The target was a DUF2694 domain-containing protein from Mycobacteriaceae.

Target sequence: MEPDPAFDVQHPSGQLLFRSCRGGYLHSVVLTESAMQADAQSLSRAILLTADVSHLRALMEVRSEILAAGHTPSEEVPGESELRAASAALAEHQLHP

Starting nanobody, numbered sequentially along the chain: EVQLVESGGGLVQPGGSLTLSCAASGFSLRYFIVAWYRQAPGKKRELVAFITTDNGIGYMDSVKGRFTISRDNAKNSVYLQMNSLRAEDTAVYYCAALLIRSGEDSWGQGTLVTVSS

In silico complex, binder last:
């Protein structure tokens, strides 16, 4: 039975893919050989930003379930503004050799 | 104050095993992505493995199946189990805690792993 990878996020360079499952946990990560040769600081940022977006996208489903049940998510549950900010930061990031 | 301390490096024969530890003091690792990097003489520092705050894991292809990263939040530590070591794994290994908000990463001083007959 195949996993349910609902929340794939790829770095703009095309060199990192984070796949998350329903429930918000990370299923897998794929890096290209070129990514492995990138500058360590740049690669660390790429990992951080891509993982953050992948996790936040998965959490939006949890947030939707809370709202559909007629409840207000606690302030600790990230919302759309957090996802938007993280997505923008990822979109602007460049992976340097 | 804020420190990451790597340990567990040493001299090992090809095919051997080592466990590296990364212990944090002055802050909690549970809120950080933690990565292991390595640097051999004359080469760029390269990513080996990382573990996210929710235990997502990535490995470079050449270490998949041989290395295992894990996190123990109760001990405020991250570990790298290295099996089936090869000469090409010889390097200084560094752990890093990746900081989302500041853009600055914390690094340890490194621990040397030498794989030699």
């Amino acid at each position: 039975m195949e996993p349910d990878p609902a929340f794939d996020v790829q770095h703009p360079s095309g060199q990192l893919l984070f796949r998350s499952c329903r429930g918000g946990y990370l299923h897998s990560v794929v890096l290209t050989e070129s990514a492995m040769q990138a500058d360590a600081q740049s690669l660390s940022r790429a990992i951080l930003l891509t993982a953050d977006v992948s996790h936040l996208r998965a959490l939006m489903e949890v947030r939707s379930e809370i709202l559909a049940a007629g409840h207000t998510p606690s302030e600790e549950v990230p919302g759309e503004s957090e996802l938007r900010a993280a997505s923008a930061a990822l979109a602007e990031h460049q992976l340097h050799p | 104050e804020v420190q990451l301390v790597e340990s567990g490096g040493g001299l090992v024969q090809p095919g051997g095993s080592l466990t590296l530890s990364c212990a944090a003091s002055g802050f909690s690792l549970r809120y950080f992505i933690v990565a292991w990097y390595r640097q051999a003489p004359g080469k760029k520092r390269e990513l080996v493995a990382f573990i996210t705050t929710d235990n997502g894991i990535g490995y470079m292809d050449s270490v998949k199946g041989r290395f295992t990263i894990s996190r123990d939040n109760a001990k405020n530590s991250v570990y790298l189990q290295m099996n089936s070591l090869r000469a090409e794994d010889t390097a200084v290994y560094y752990c890093a805690a990746l900081l989302i908000r500041s853009g600055e990463d914390s690094w340890g001083q490194g621990t040397l792993v030498t794989v030699s007959s």

All structures and outcomes below were computed predictions, and no affinity was measured.

## Round 1

The binder's CDR2 received two mutations, aspartate 54 to tyrosine and isoleucine 57 to tyrosine. Their original contacts were unknown because the starting design could not be placed reliably on the target. Predicted binding moved downward. The variant's placement was also uncertain, and the start remained the working design.

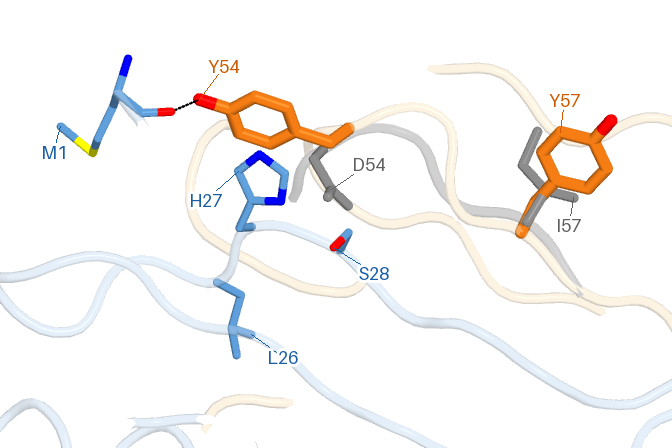
Aspartate 54 to tyrosine and isoleucine 57 to tyrosine are overlaid near target Leu26, His27 and Ser28, with old side chains gray, new ones orange and target residues blue. These views use one predicted model apiece and draw its polar contacts as dashes; only those that persist from model to model count as bonds in the text.

## Round 2

Isoleucine 33 to tryptophan in CDR1 was paired with isoleucine 100 to leucine in CDR3, again without known contacts. Engagement with the target was predicted to be impaired. No dependable pose emerged to explain why, and both mutations were dropped.

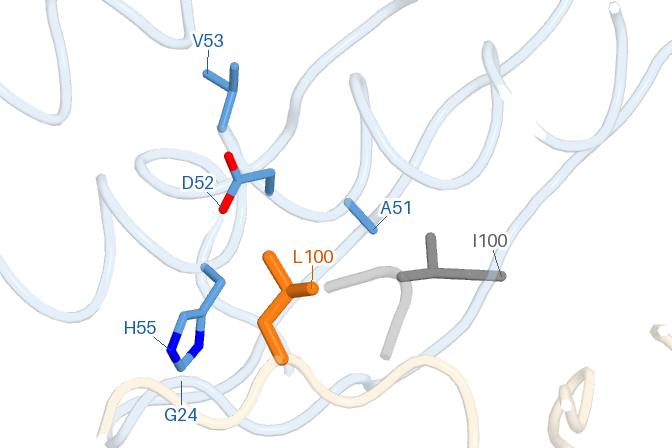
Isoleucine 100 to leucine is overlaid near target Ala51, Asp52 and His55.

## Round 3

Glycine 56 to valine in CDR2 was combined with isoleucine 100 to leucine, neither original residue having assignable contacts. As modeled, the pair enhanced binding, and the variant became the working design.

Binder Val56 lay against target Leu26, His27, Ser28 and Val29, while binder Leu100 met target Leu48 and made a backbone hydrogen bond to target Arg45. Valine may have supplied nonpolar surface along the target strand and restrained a flexible loop, although its effect was not isolated.

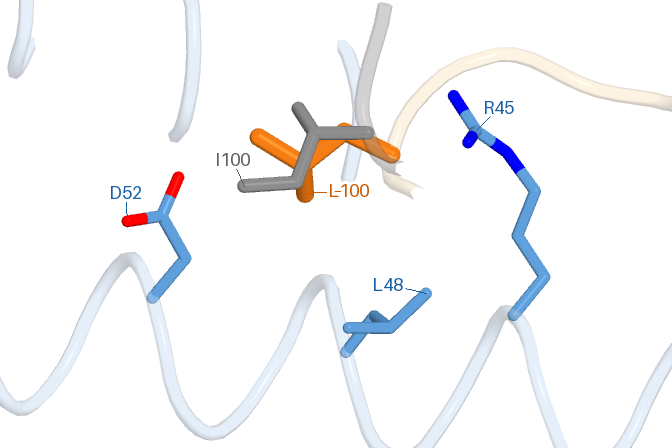
Isoleucine 100 to leucine is shown with target Arg45, Leu48 and Asp52.

## Round 4

Leucine 99 to tryptophan enlarged a CDR3 residue that only grazed target Arg45 and Leu48. Predicted binding was about level with the working design, which was retained. Tryptophan made the same marginal contacts, suggesting that its extra bulk added little to the interface.

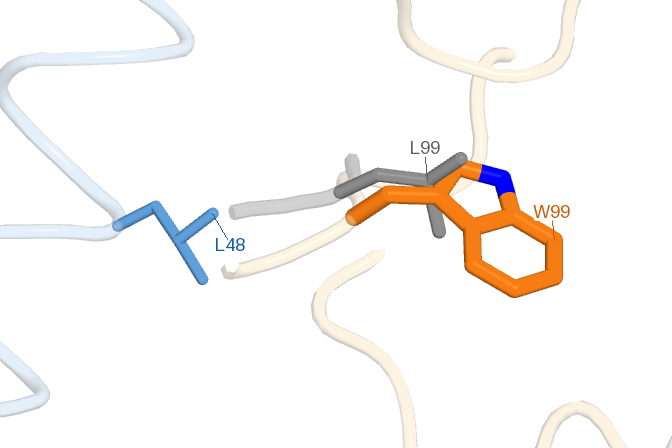
Leucine 99 to tryptophan is shown beside target Leu48.

## Round 5

The mutations were isoleucine 33 to proline and aspartate 54 to glutamate. Binder Ile33 had rested on target Ile47 and Leu48, and binder Asp54 had contacted target Leu26 and hydrogen-bonded to its backbone. Predicted binding fell sharply, and the pair was discarded.

The variant had no reliable placement. Proline could have removed hydrophobic packing and distorted the backbone, but the two effects could not be separated.

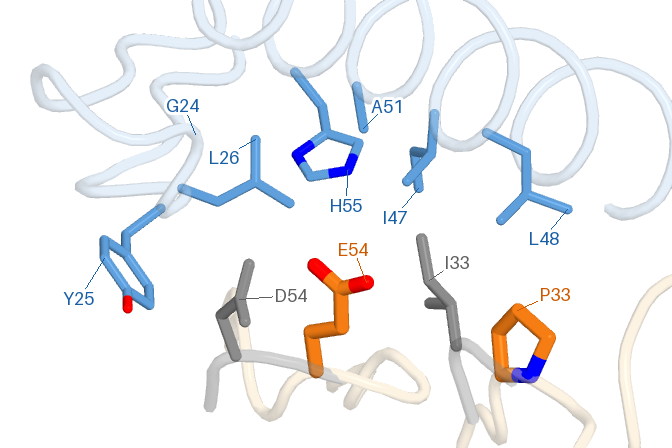
Isoleucine 33 to proline and aspartate 54 to glutamate are shown with target Leu26, Ile47 and Leu48.

## Round 6

Valine 56 to isoleucine and leucine 100 to tryptophan enlarged two binder residues, the first contacting target Leu26 through Val29 and the second target Arg45 and Leu48. Engagement was predicted to weaken, so neither was kept.

Ile56 preserved the valine's contacts. Trp100 reached target Leu48 and Leu49 but lacked the backbone hydrogen bond to Arg45, so the large ring may have displaced CDR3.

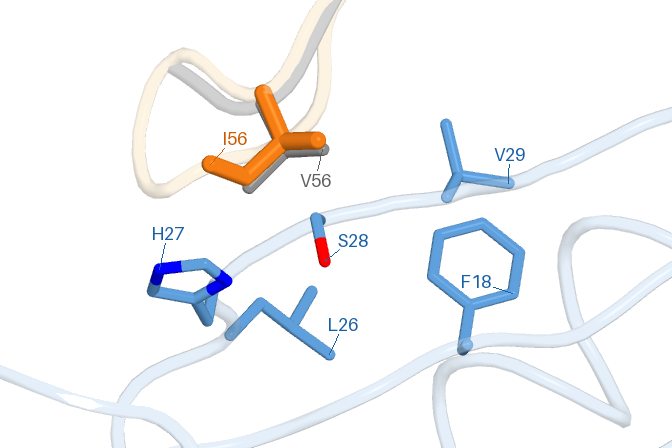
Valine 56 to isoleucine is shown with target Phe18 and Leu26 through Val29.

## Round 7

Phenylalanine 50 to tyrosine altered a CDR2 ring nestled among target Phe18, Val29, Leu31 and Ile47. In the model this greatly impaired binding, and phenylalanine was retained.

The pose became uncertain. Since only a hydroxyl had been added, the hydrophobic patch probably lacked either room or a hydrogen-bonding partner for it.

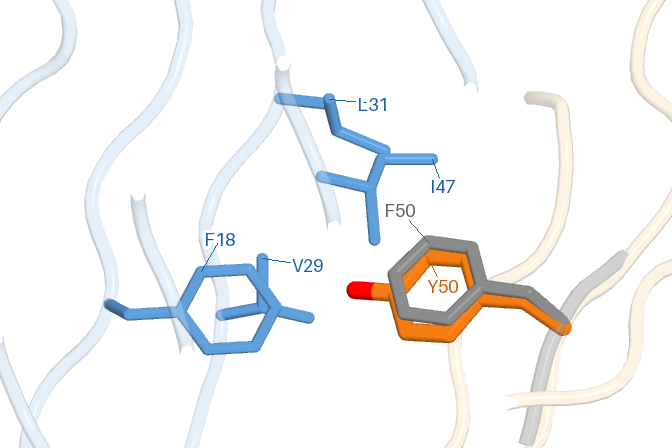
Phenylalanine 50 to tyrosine is overlaid on the earlier pose with target Phe18, Val29, Leu31 and Ile47.

## Round 8

Valine 56 to alanine accompanied isoleucine 57 to phenylalanine. The binder's valine had spanned target Leu26 through Val29, whereas its isoleucine had merely brushed Val29. The result was a large predicted loss relative to the working design, which stayed unchanged.

New contacts could not be assigned. Alanine may have covered too little of the strand, though the added ring could also have interfered.

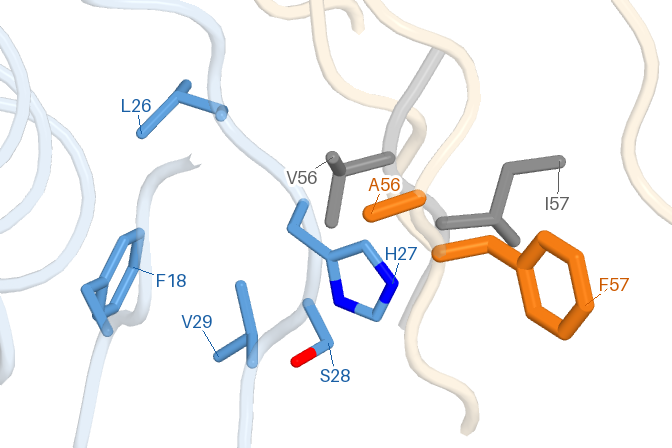
Valine 56 to alanine and isoleucine 57 to phenylalanine are shown with target Phe18 and Leu26 through Val29.

## Round 9

Aspartate 54 to glutamate was paired with leucine 99 to serine. The aspartate had engaged target Leu26, and the leucine had lightly touched target Arg45 and Leu48. Computed binding declined, and the pair was set aside.

Binder Glu54 kept the hydrogen bond to the Leu26 backbone but leaned on target Tyr25, and binder Ser99 made a backbone hydrogen bond to target Arg45. Binder Val56 lost target Val29, suggesting a shift that cost more than the new bond returned.

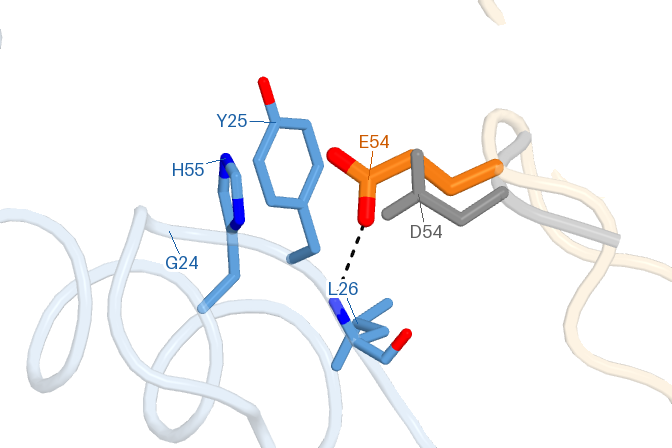
Aspartate 54 to glutamate is shown with target Gly24, Tyr25, Leu26 and His55.

## Round 10

Leucine 98 to histidine and aspartate 105 to tyrosine changed two CDR3 residues near target Ser44, which the leucine had pressed against and the aspartate had scarcely reached. Engagement was predicted to be severely impaired, and neither mutation was adopted.

Without a trustworthy pose the cause remained open. One possibility was that polar histidine fitted poorly where leucine had covered the target helix.

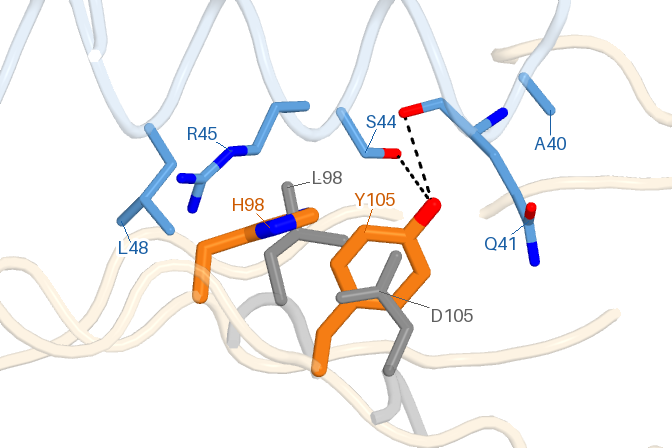
Leucine 98 to histidine and aspartate 105 to tyrosine are shown with target Ser44, Arg45 and Leu48.

## Round 11

Phenylalanine 50 to aspartate removed the binder ring that contacted target Phe18, Val29, Leu31 and Ile47. Modeled binding was much weaker, and the mutation was rejected.

The binder could no longer be placed with confidence. A short, charged side chain would be expected to leave the patch unfilled and be costly to bury.

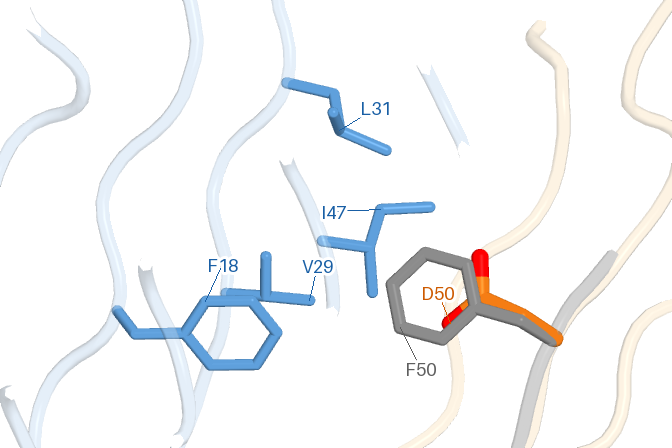
Phenylalanine 50 to aspartate is overlaid on the earlier pose with target Phe18, Val29, Leu31 and Ile47.

## Round 12

Valine 56 to threonine was combined with leucine 99 to phenylalanine. The valine had lain along target Leu26 through Val29, and the leucine had skimmed target Arg45 and Leu48. The prediction was a large loss, leaving the working design in place.

No reliable contacts emerged. Because position 99 had tolerated tryptophan, suspicion fell on threonine, which replaces one valine methyl with a polar hydroxyl, but it was not tested alone.

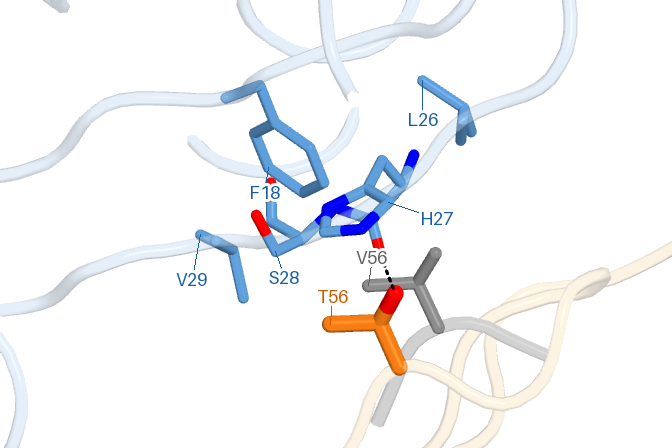
Valine 56 to threonine is shown with target Phe18 and Leu26 through Val29.

## Round 13

Phenylalanine 50 to valine and aspartate 54 to asparagine altered the binder's contacts with the hydrophobic patch and target Leu26, respectively. Predicted binding dropped steeply, and both were discarded.

The pose was again unresolved. Valine may have been too short to bridge the target's strand and helix residues, although a contribution from asparagine could not be excluded.

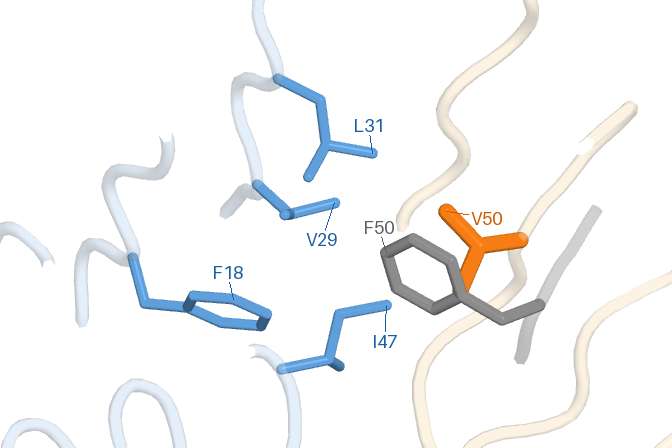
Phenylalanine 50 to valine is shown with target Phe18, Val29, Leu31 and Ile47.

## Round 14

Glycine 58 to valine added a side chain where CDR2 had made only glancing contact with target Val29. Engagement was predicted to be greatly enhanced, and this variant became the working design.

Val58 packed against target Val29 and Leu31, probably covering hydrophobic surface that glycine had left open. Elsewhere, binder Leu98 gained target Ile47, while binder Ile33 lost target Leu48, binder Phe50 lost target Phe18, and binder Asp54 lost its hydrogen bond. The new packing apparently outweighed these losses.

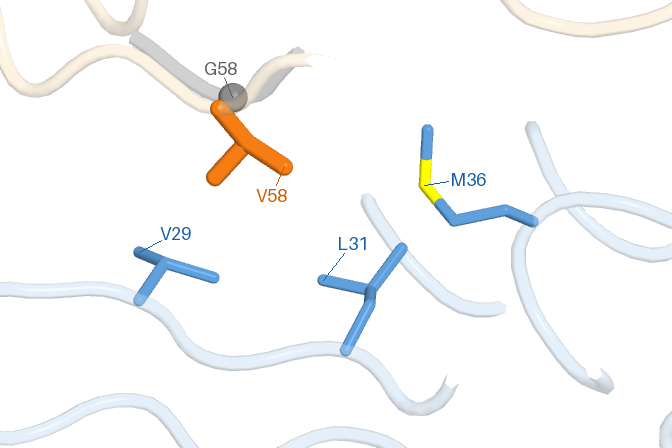
Glycine 58 to valine is shown with target Val29, Leu31 and Met36.

## Round 15

Aspartate 54 to glutamate and aspartate 105 to glutamate lengthened two acidic binder residues. By then, the first rested on target Leu26 and the second hydrogen-bonded to target Ser44. Modeled binding improved, and both were carried forward.

Glu54 restored the hydrogen bond to the Leu26 backbone, and Glu105 formed a salt bridge with target Arg45. Binder Leu100 moved from target Leu48 to Ala51 and His55, and binder Arg101 gained a backbone hydrogen bond to target Asp52. Longer reach plausibly helped, but neither mutation could be credited alone, and Glu54 had also appeared in two unfavorable pairs.

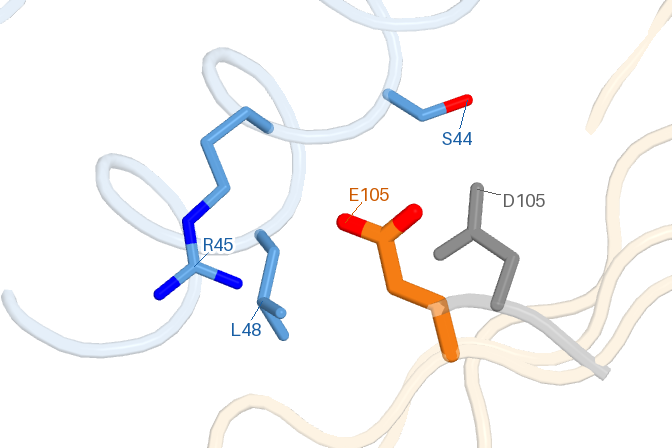
Aspartate 105 to glutamate is shown with target Ser44, Arg45 and Leu48.

## Round 16

Arginine 101 to lysine was paired with glutamate 105 to arginine. Binder Arg101 had contacted target His55, Leu56 and Pro78 besides bonding to Asp52, and binder Glu105 had paired with target Arg45. The result was a predicted loss relative to the working design.

Lys101 made only a backbone hydrogen bond to target Arg45, and Arg105 touched target Gln41 and hydrogen-bonded to Ser44. Binder Leu100 lost target Ala51 and His55, and binder Gly103 lost its backbone bond to target Arg45. Both the charge reversal and the reduced CDR3 packing may have contributed.

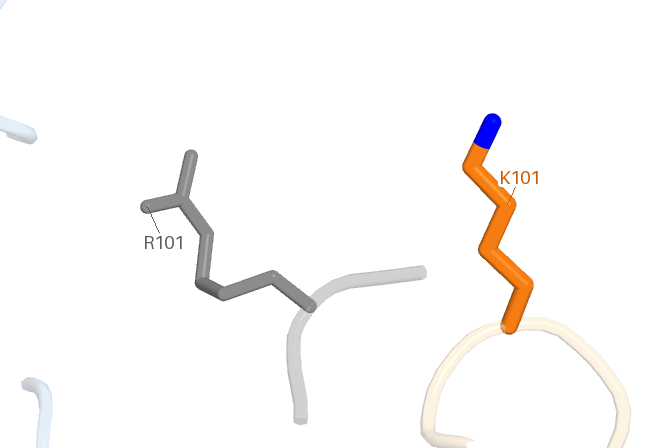
Arginine 101 to lysine is overlaid, with no target residue near enough to draw.

## Final design and target preferences

The round 15 design was the best overall, with a confidently modeled interface and far better predicted binding than the start. Its new residues were Glu54, Val56, Val58, Leu100 and Glu105.

Final sequence: EVQLVESGGGLVQPGGSLTLSCAASGFSLRYFIVAWYRQAPGKKRELVAFITTENVIVYMDSVKGRFTISRDNAKNSVYLQMNSLRAEDTAVYYCAALLLRSGEESWGQGTLVTVSS

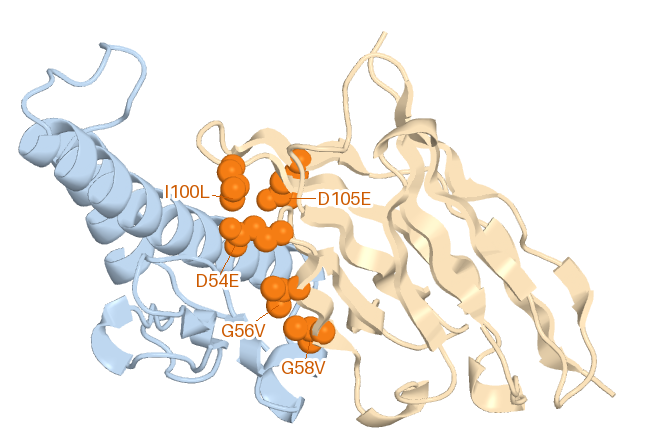
The final complex is shown with the target pale blue, the binder pale orange and the side chains that differ from the start as orange spheres.

The predictions favored hydrophobic coverage of target Leu26, Val29, Leu31 and Ile47. The clearest evidence supported phenylalanine at binder position 50 and valine at 58, while paired mutations suggested aliphatic side chains at 33, 56 and 98. Binder framework residues Tyr37 and Leu47 extended the interface over target Met36, Ala40, Leu43 and Ser44 but were never varied.

Around this core, the favored combination placed an acidic residue at 54 near the target Leu26 backbone, leucine at 100 and arginine at 101 against the helix around target His55, and glutamate at 105 opposite target Arg45. Extra bulk at 99 offered no predicted benefit. The predictions argued most directly against polar or charged groups at 50. Less certainly, they disfavored smaller residues at 50 or 56, threonine at 56, proline at 33, histidine at 98, tryptophan at 100 and positive charge at 105.